# Nanobody mutations against a Hyphomicrobiales DUF4258 protein

The binder covered a patch of strands, helices and loops on a DUF4258 domain-containing protein from Hyphomicrobiales, where aromatic and aliphatic side chains lay among charged ones. All structures and outcomes here were computed, not measured.

Target: MSNILRRVQTLVRSGDYIVSRHGFRELAADDIVAEEALGGIEAAFVVEEYLESRKEPSVLVLQYDRGGRPIHVMWGVPRNAGRPAILVTAYRPAPERWSNDFKRRLK

Starting nanobody: EVQLQASGGGLVQAGGSLRLSCAASRSPSIFWETGWYRQAPGKQRELVASITLNGRIDYPDSVKGRFAISRDNAENTVYLQMNSLKPEDTAVYYCNTRTFSDKDFWGQGTQVTVSS

Modelled complex:
């Protein structure tokens, strides 16, 4: 189990999260309901982790909306403060960029 | 809005070196890929180097072995080290970032001139 995903789940569960301005625009652009992105974190699949950032390690996860459609959500956690969880971006993964299960990038 | 600032261009003799910098105004976590492109007069813009957030790097054959891209995640900065420069490397160099949803942002160009 991913340590960063576990941290995000804890923070979101306790209401200790924000959605970045970029994240809001991306949610709107792909018609993703913010509540589905938040609620789906408990069953999320880790796609990639970006732990090298000195300021904000992040995790990209795969979730599904209520209609069963895949969404990718990127969550960041400030390294020094450990809070809040930040929804950095969200989007519907393009089939030409991702494997059929949306877990692996196609080059 | 995303802003990219490219710097480090200049005039250098053939065989010399330059290092270009591309600084982003936003956290690198919104960018999937950052790359350097160049355009010489009368030619199409071409990829010179790219690096993804997960560390995959790509170079065209024309610069492979001479150019090296790197990233300083603490500084939101991507570098292009250009060694063994040739007159045919003369061009305006641009940095570009692409978000996870395939939106592109371009910086202003920086001129690199390699004299013989």

Numbering runs sequentially along each chain, without an antibody scheme. Each trial mutated the baseline, the best design up to that point.

## Trial 1: R26Q

Binder Arg26 in CDR1 had no steady target contact. R26Q was likely an improvement and entered the baseline. Gln26 made no lasting contact either, so contacts did not explain the gain, though shedding a positive charge near target Arg25 may have helped.

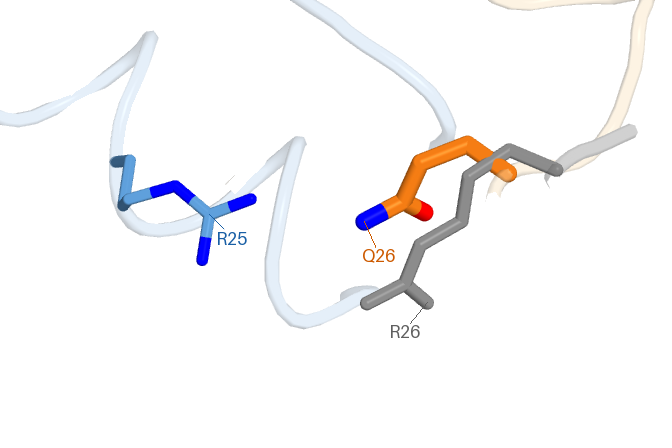
R26Q near target Arg25, with the old side chain gray, the new one orange and target residues blue. Dashes in these pictures mark polar contacts in a single prediction; the text counts only contacts that most of the models share.

## Trial 2: F100Y

Binder Phe100 in CDR3 rested against target Tyr50, Leu60, Met74 and Tyr91. The F100Y variant was predicted to lose much affinity and had no reliable pose. This hydrophobic cluster probably could not accommodate the added hydroxyl.

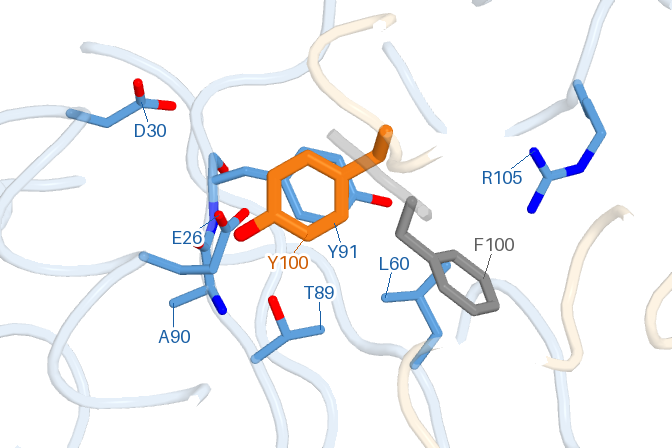
F100Y overlaid on the baseline pose, with target Leu60 and Tyr91.

## Trial 3: F100G+D102E

Binder Phe100 occupied that cluster, while Asp102 formed a salt bridge with target Arg97. With F100G+D102E applied, predicted binding was greatly reduced. No dependable pose emerged. Glutamate kept the charge, making the missing ring the likelier cause, although the mutations were not separated.

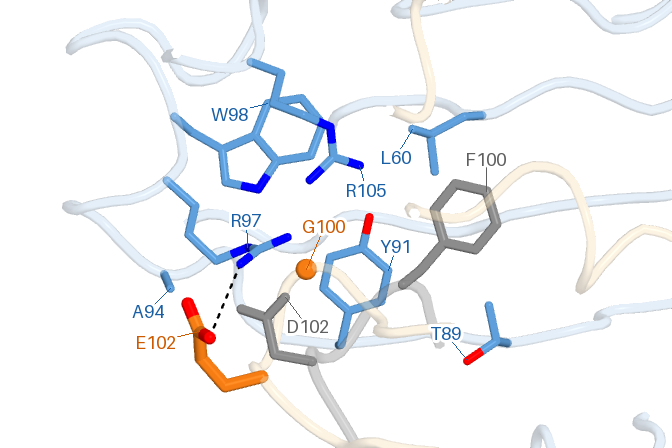
F100G+D102E with target Leu60, Tyr91 and Arg97.

## Trial 4: D102Y+K103R

In CDR3, Asp102 paired with target Arg97, and Lys103 with target Glu26. After D102Y+K103R, the binder was predicted to bind more loosely. Tyr102 lay against target Arg97 and hydrogen-bonded to target Arg105 and the Lys107 backbone. Arg103 kept its salt bridge, but binder Phe100 lost target Leu60. The new contacts apparently did not repay the lost charge pair and packing.

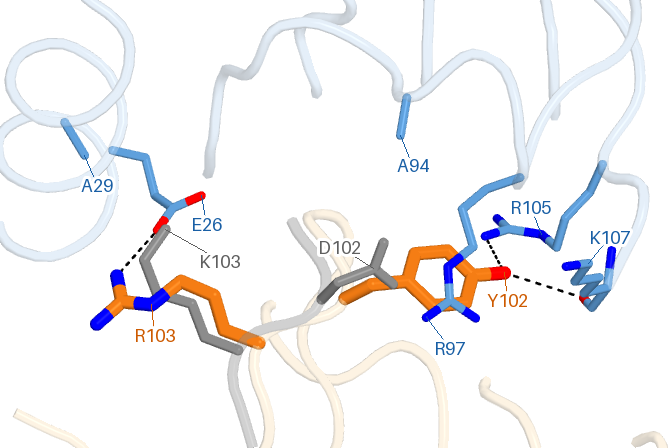
D102Y+K103R with target Glu26, Arg97, Arg105 and Lys107.

## Trial 5: R98A

Binder Arg98 in CDR3 sat near the like charge of target Arg97. Computed scoring placed R98A far below the baseline, with no trustworthy pose. Removing repulsion should have helped, so contacts did not explain this. Arg98 may have supported the loop's shape.

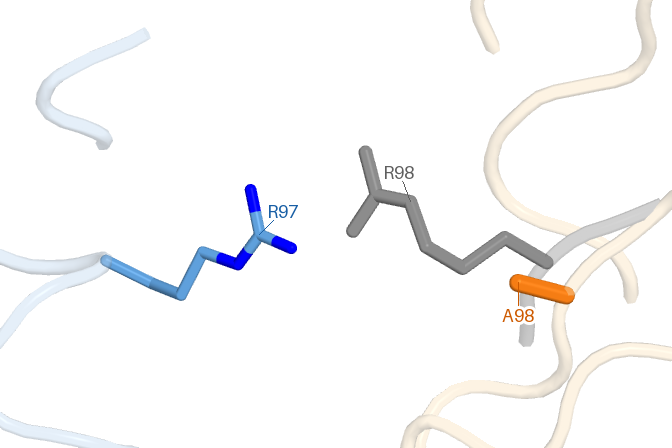
R98A overlaid on the baseline pose, with target Arg97.

## Trial 6: R56Y+S101K

Binder Arg56 in CDR2 had no steady contact; Ser101 in CDR3 hydrogen-bonded to target Glu26 and touched target Tyr91. Once R56Y+S101K was introduced, the nanobody became a weaker binder in the prediction.

Tyr56 stayed unengaged, while Lys101 formed salt bridges with target Glu26 and Asp30. Binder Lys103 lost its bridge to target Glu26, and binder Phe100 traded target Tyr50 for Arg105. Lys101 may have displaced useful interactions, outweighing gains such as a hydrogen bond from binder Asn54 to target Glu48.

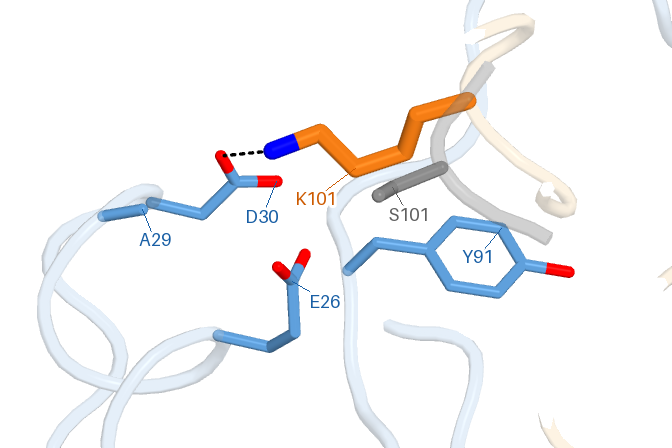
S101K with target Glu26, Asp30 and Tyr91.

## Trial 7: S29Q+L53A

Binder Ser29 in CDR1 only grazed target Glu56, Ser58, Met74 and Val88, while Leu53 in CDR2 leaned on target Tyr50. S29Q+L53A was likely an improvement and joined R26Q in the baseline.

Gln29 hydrogen-bonded to the side chain and backbone of target Glu56 and packed against target Val88. Ala53 still touched target Tyr50, and binder Asn54 gained packing and a hydrogen bond with target Glu48. Glutamine's reach and alanine's smaller bulk may both have helped; neither was tested alone.

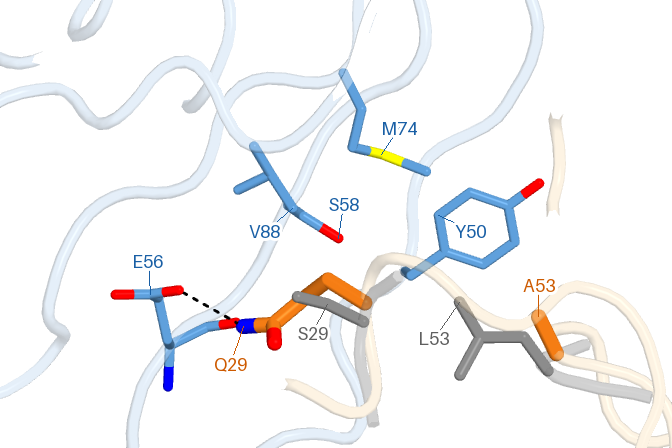
S29Q+L53A with target Tyr50, Glu56 and Val88.

## Trial 8: A53Y+D102S

Binder Ala53 touched target Tyr50, and Asp102 paired with target Arg97. The A53Y+D102S variant was predicted to lose affinity. Tyr53 kept its contact, but Ser102 only brushed the arginine. Binder Asn54 left target Glu48, and binder Gln29 lost its bond to the target Glu56 backbone. Added bulk, lost charge or both could have been responsible.

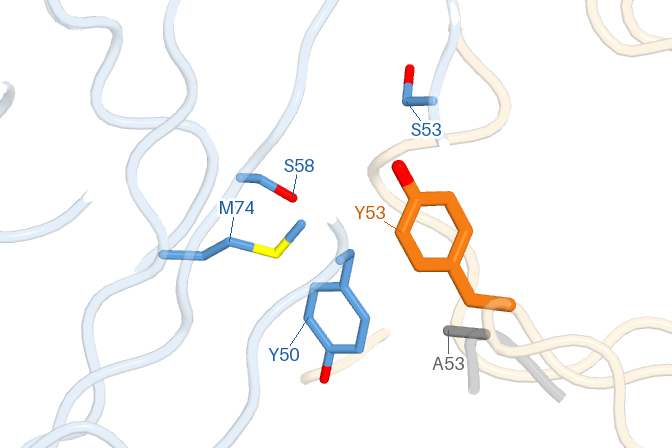
A53Y with target Tyr50, Ser58 and Met74.

## Trial 9: S27H+R98Y

Binder Ser27 in CDR1 had no lasting contact, and Arg98 now lay near target Arg97 and Arg105. With S27H+R98Y applied, modelled binding was much reduced. The pose was unresolved. As with R98A, losing the arginine may have mattered, though His27 could have contributed.

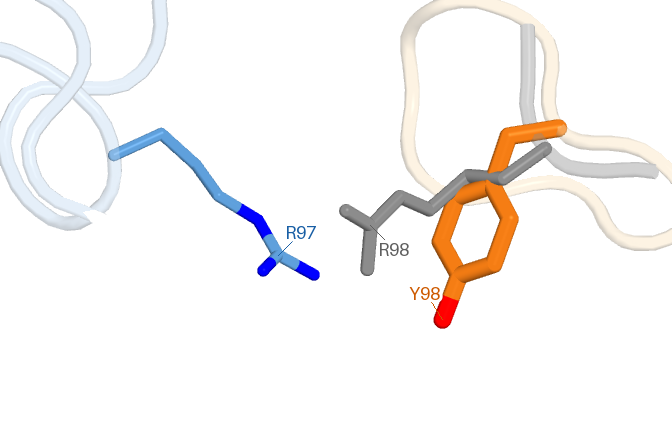
R98Y overlaid on the baseline pose, with target Arg97.

## Trial 10: S101Y

Binder Ser101 bonded to target Glu26 beside target Tyr91. After S101Y, the binder was expected to bind far more loosely and could not be placed reliably. A rigid ring was probably too large for this site.

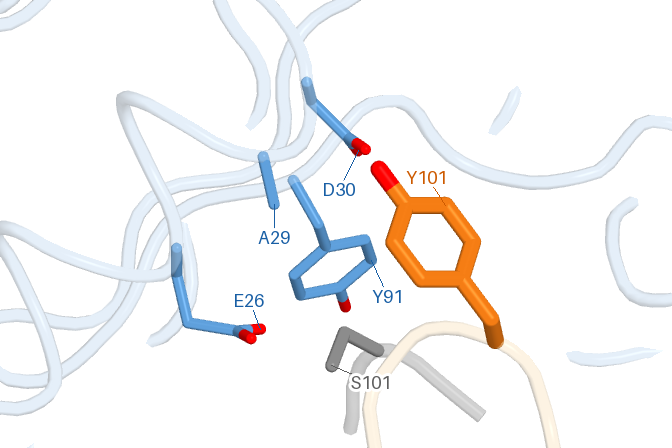
S101Y overlaid on the baseline pose, with target Glu26, Asp30 and Tyr91.

## Trial 11: W32H+S101F

Binder Trp32 in CDR1 lay against target Arg105, and Ser101 bonded to target Glu26. Computed scoring put W32H+S101F far below the baseline, without a credible pose. Phenylalanine may have crowded its site as tyrosine seemed to, while histidine offered the arginine a smaller face.

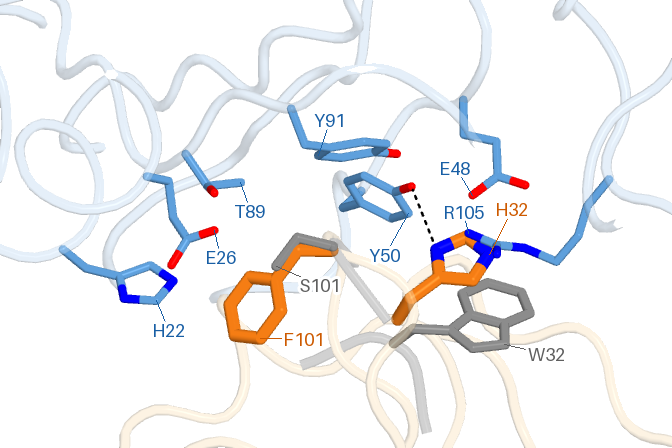
W32H+S101F with target Glu26, Tyr91 and Arg105.

## Trial 12: I30Y+F100W

Binder Ile30 in CDR1 touched target His22, and Phe100 filled the hydrophobic cluster. Once I30Y+F100W was introduced, the nanobody became a much weaker predicted binder. No reliable pose remained, and either enlarged side chain could have crowded the interface.

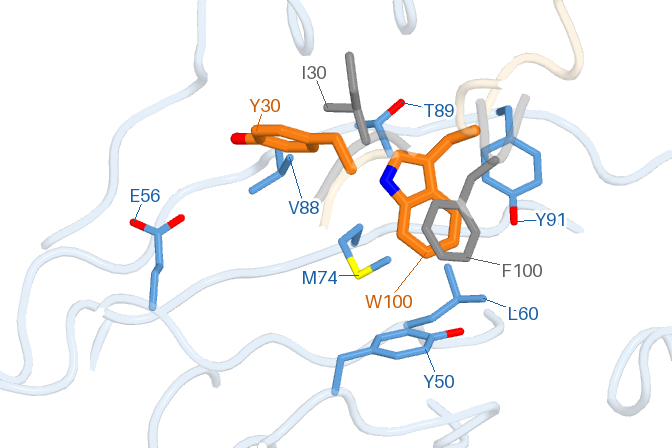
I30Y+F100W overlaid on the baseline pose, with target Tyr50, Leu60, Met74 and Val88.

## Trial 13: W32L+D102K

Binder Trp32 contacted target Arg105, and Asp102 paired with target Arg97. W32L+D102K was likely a large setback, with no settled pose. It removed an aromatic partner for one arginine and put a positive charge by the other, both plausible costs.

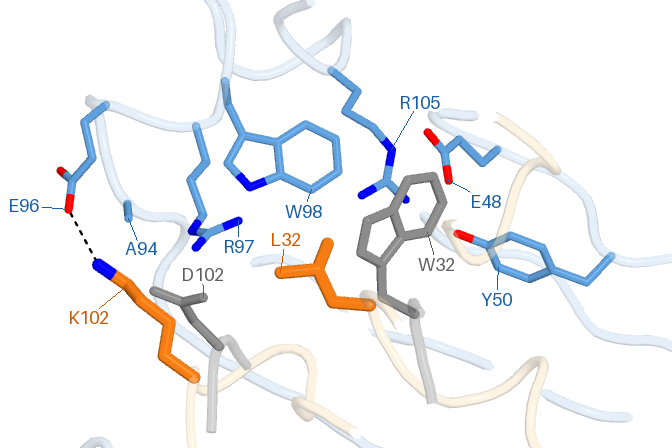
W32L+D102K with target Arg97 and Arg105.

## Trial 14: W32Y+K103R

Binder Trp32 rested on target Arg105, and Lys103 paired with target Glu26. The W32Y+K103R variant was expected to lose affinity. Both contacts survived, but binder Asn54 lost target Glu48 and binder Phe100 lost target Leu60. The latter loss also accompanied K103R in trial 4, suggesting that arginine shifted CDR3, though it was never tested alone.

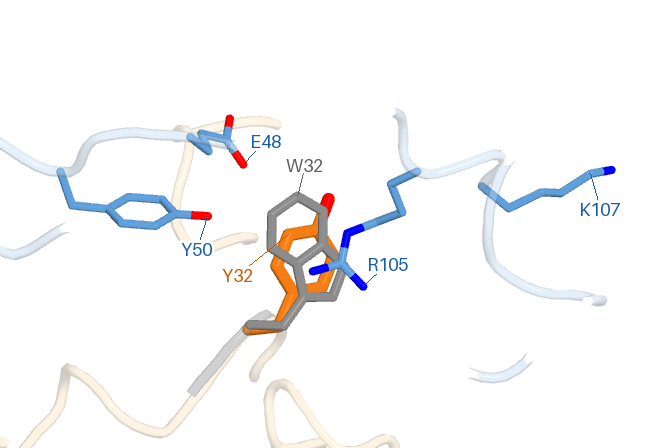
W32Y with target Glu48, Tyr50 and Arg105.

## Trial 15: R98N+K103L

Binder Arg98 neighbored target Arg97 and Arg105, while Lys103 bridged to target Glu26. With R98N+K103L applied, computed binding was sharply reduced. The pose was uncertain. Leucine could not form the salt bridge, and asparagine may have lacked whatever support Arg98 supplied.

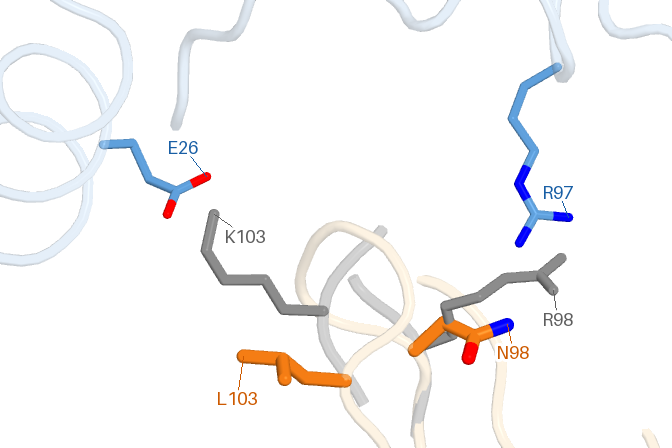
R98N+K103L overlaid on the baseline pose, with target Glu26 and Arg97.

## Trial 16: F100V+K103R

Binder Phe100 sat in the hydrophobic cluster, and Lys103 paired with target Glu26. After F100V+K103R, the binder was predicted to bind far more loosely, with no dependable pose. Earlier K103R variants had kept a pose, which suggested that valine was too short to fill the cluster.

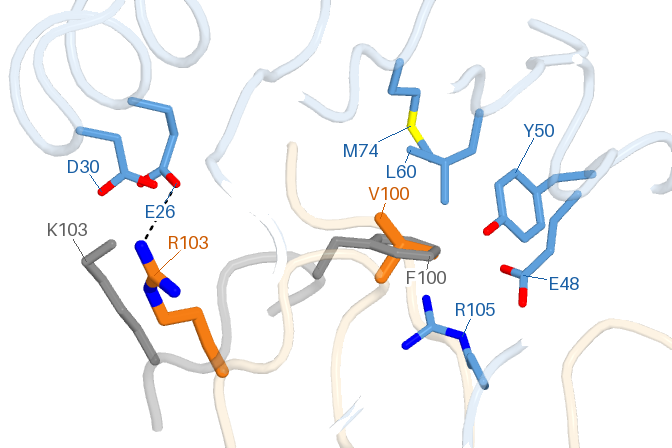
F100V+K103R with target Glu26, Tyr50, Leu60 and Met74.

## Trial 17: S27G+S101H

Binder Ser27 had no steady contact, and Ser101 met target Glu26 and Tyr91. Computed scoring placed S27G+S101H far below the baseline. Gly27 stayed unengaged, yet His101 hydrogen-bonded to target Glu26 and Asp30, and binder Asp102 gained a salt bridge with target Arg105. These contacts did not explain the drop; strain from the ring or a floppier CDR1 might have.

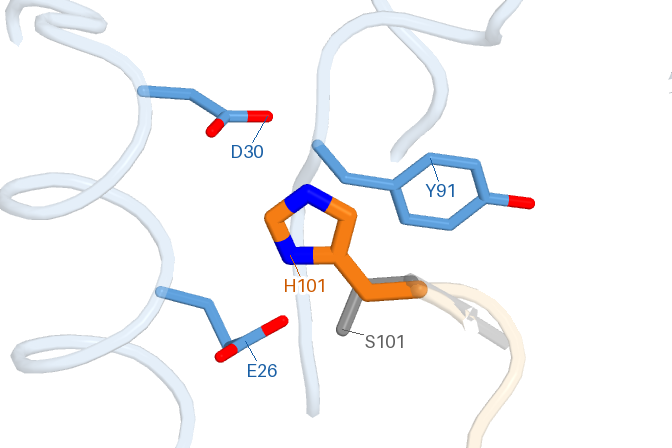
S101H with target Glu26, Asp30 and Tyr91.

## The final design

The best design carried R26Q+S29Q+L53A. It was predicted to bind far better than the starting nanobody, with moderate confidence in its modelled interface.

Final nanobody: EVQLQASGGGLVQAGGSLRLSCAASQSPQIFWETGWYRQAPGKQRELVASITANGRIDYPDSVKGRFAISRDNAENTVYLQMNSLKPEDTAVYYCNTRTFSDKDFWGQGTQVTVSS

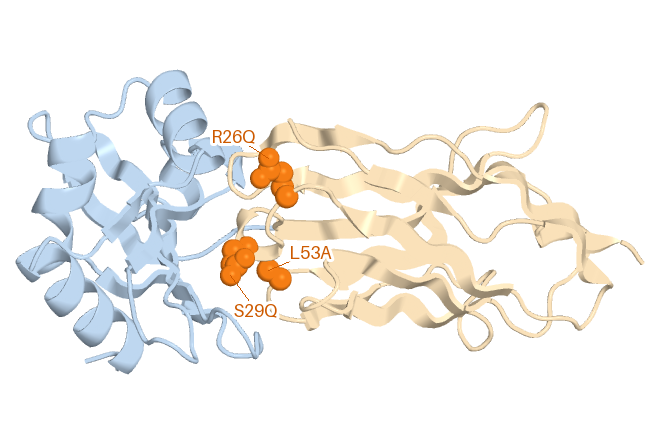
The final complex, with the target pale blue, the binder pale orange and side chains differing from the start as orange spheres.

## What the target wanted

In CDR3, the predictions favored phenylalanine at binder position 100, against target Tyr50, Leu60, Met74 and Tyr91. Around it they favored small, polar Ser101 and positive Lys103 for target Glu26, and negative Asp102 for target Arg97. They also favored keeping binder Arg98 despite its like-charged neighbors.

In CDR1 and CDR2, they favored neutral Gln26, and long, polar Gln29 for target Glu56 together with small Ala53 by target Tyr50. Binder Asn54 met target Glu48, aliphatic Ile30 met target His22, and the broad ring of Trp32 met target Arg105. Evidence for most of these positions came from paired mutations.

The predictions argued against resizing binder Phe100 or adding a hydroxyl to it, placing rings at 101, removing the charges at 98, 102 or 103, and gaining new contacts at the expense of established ones.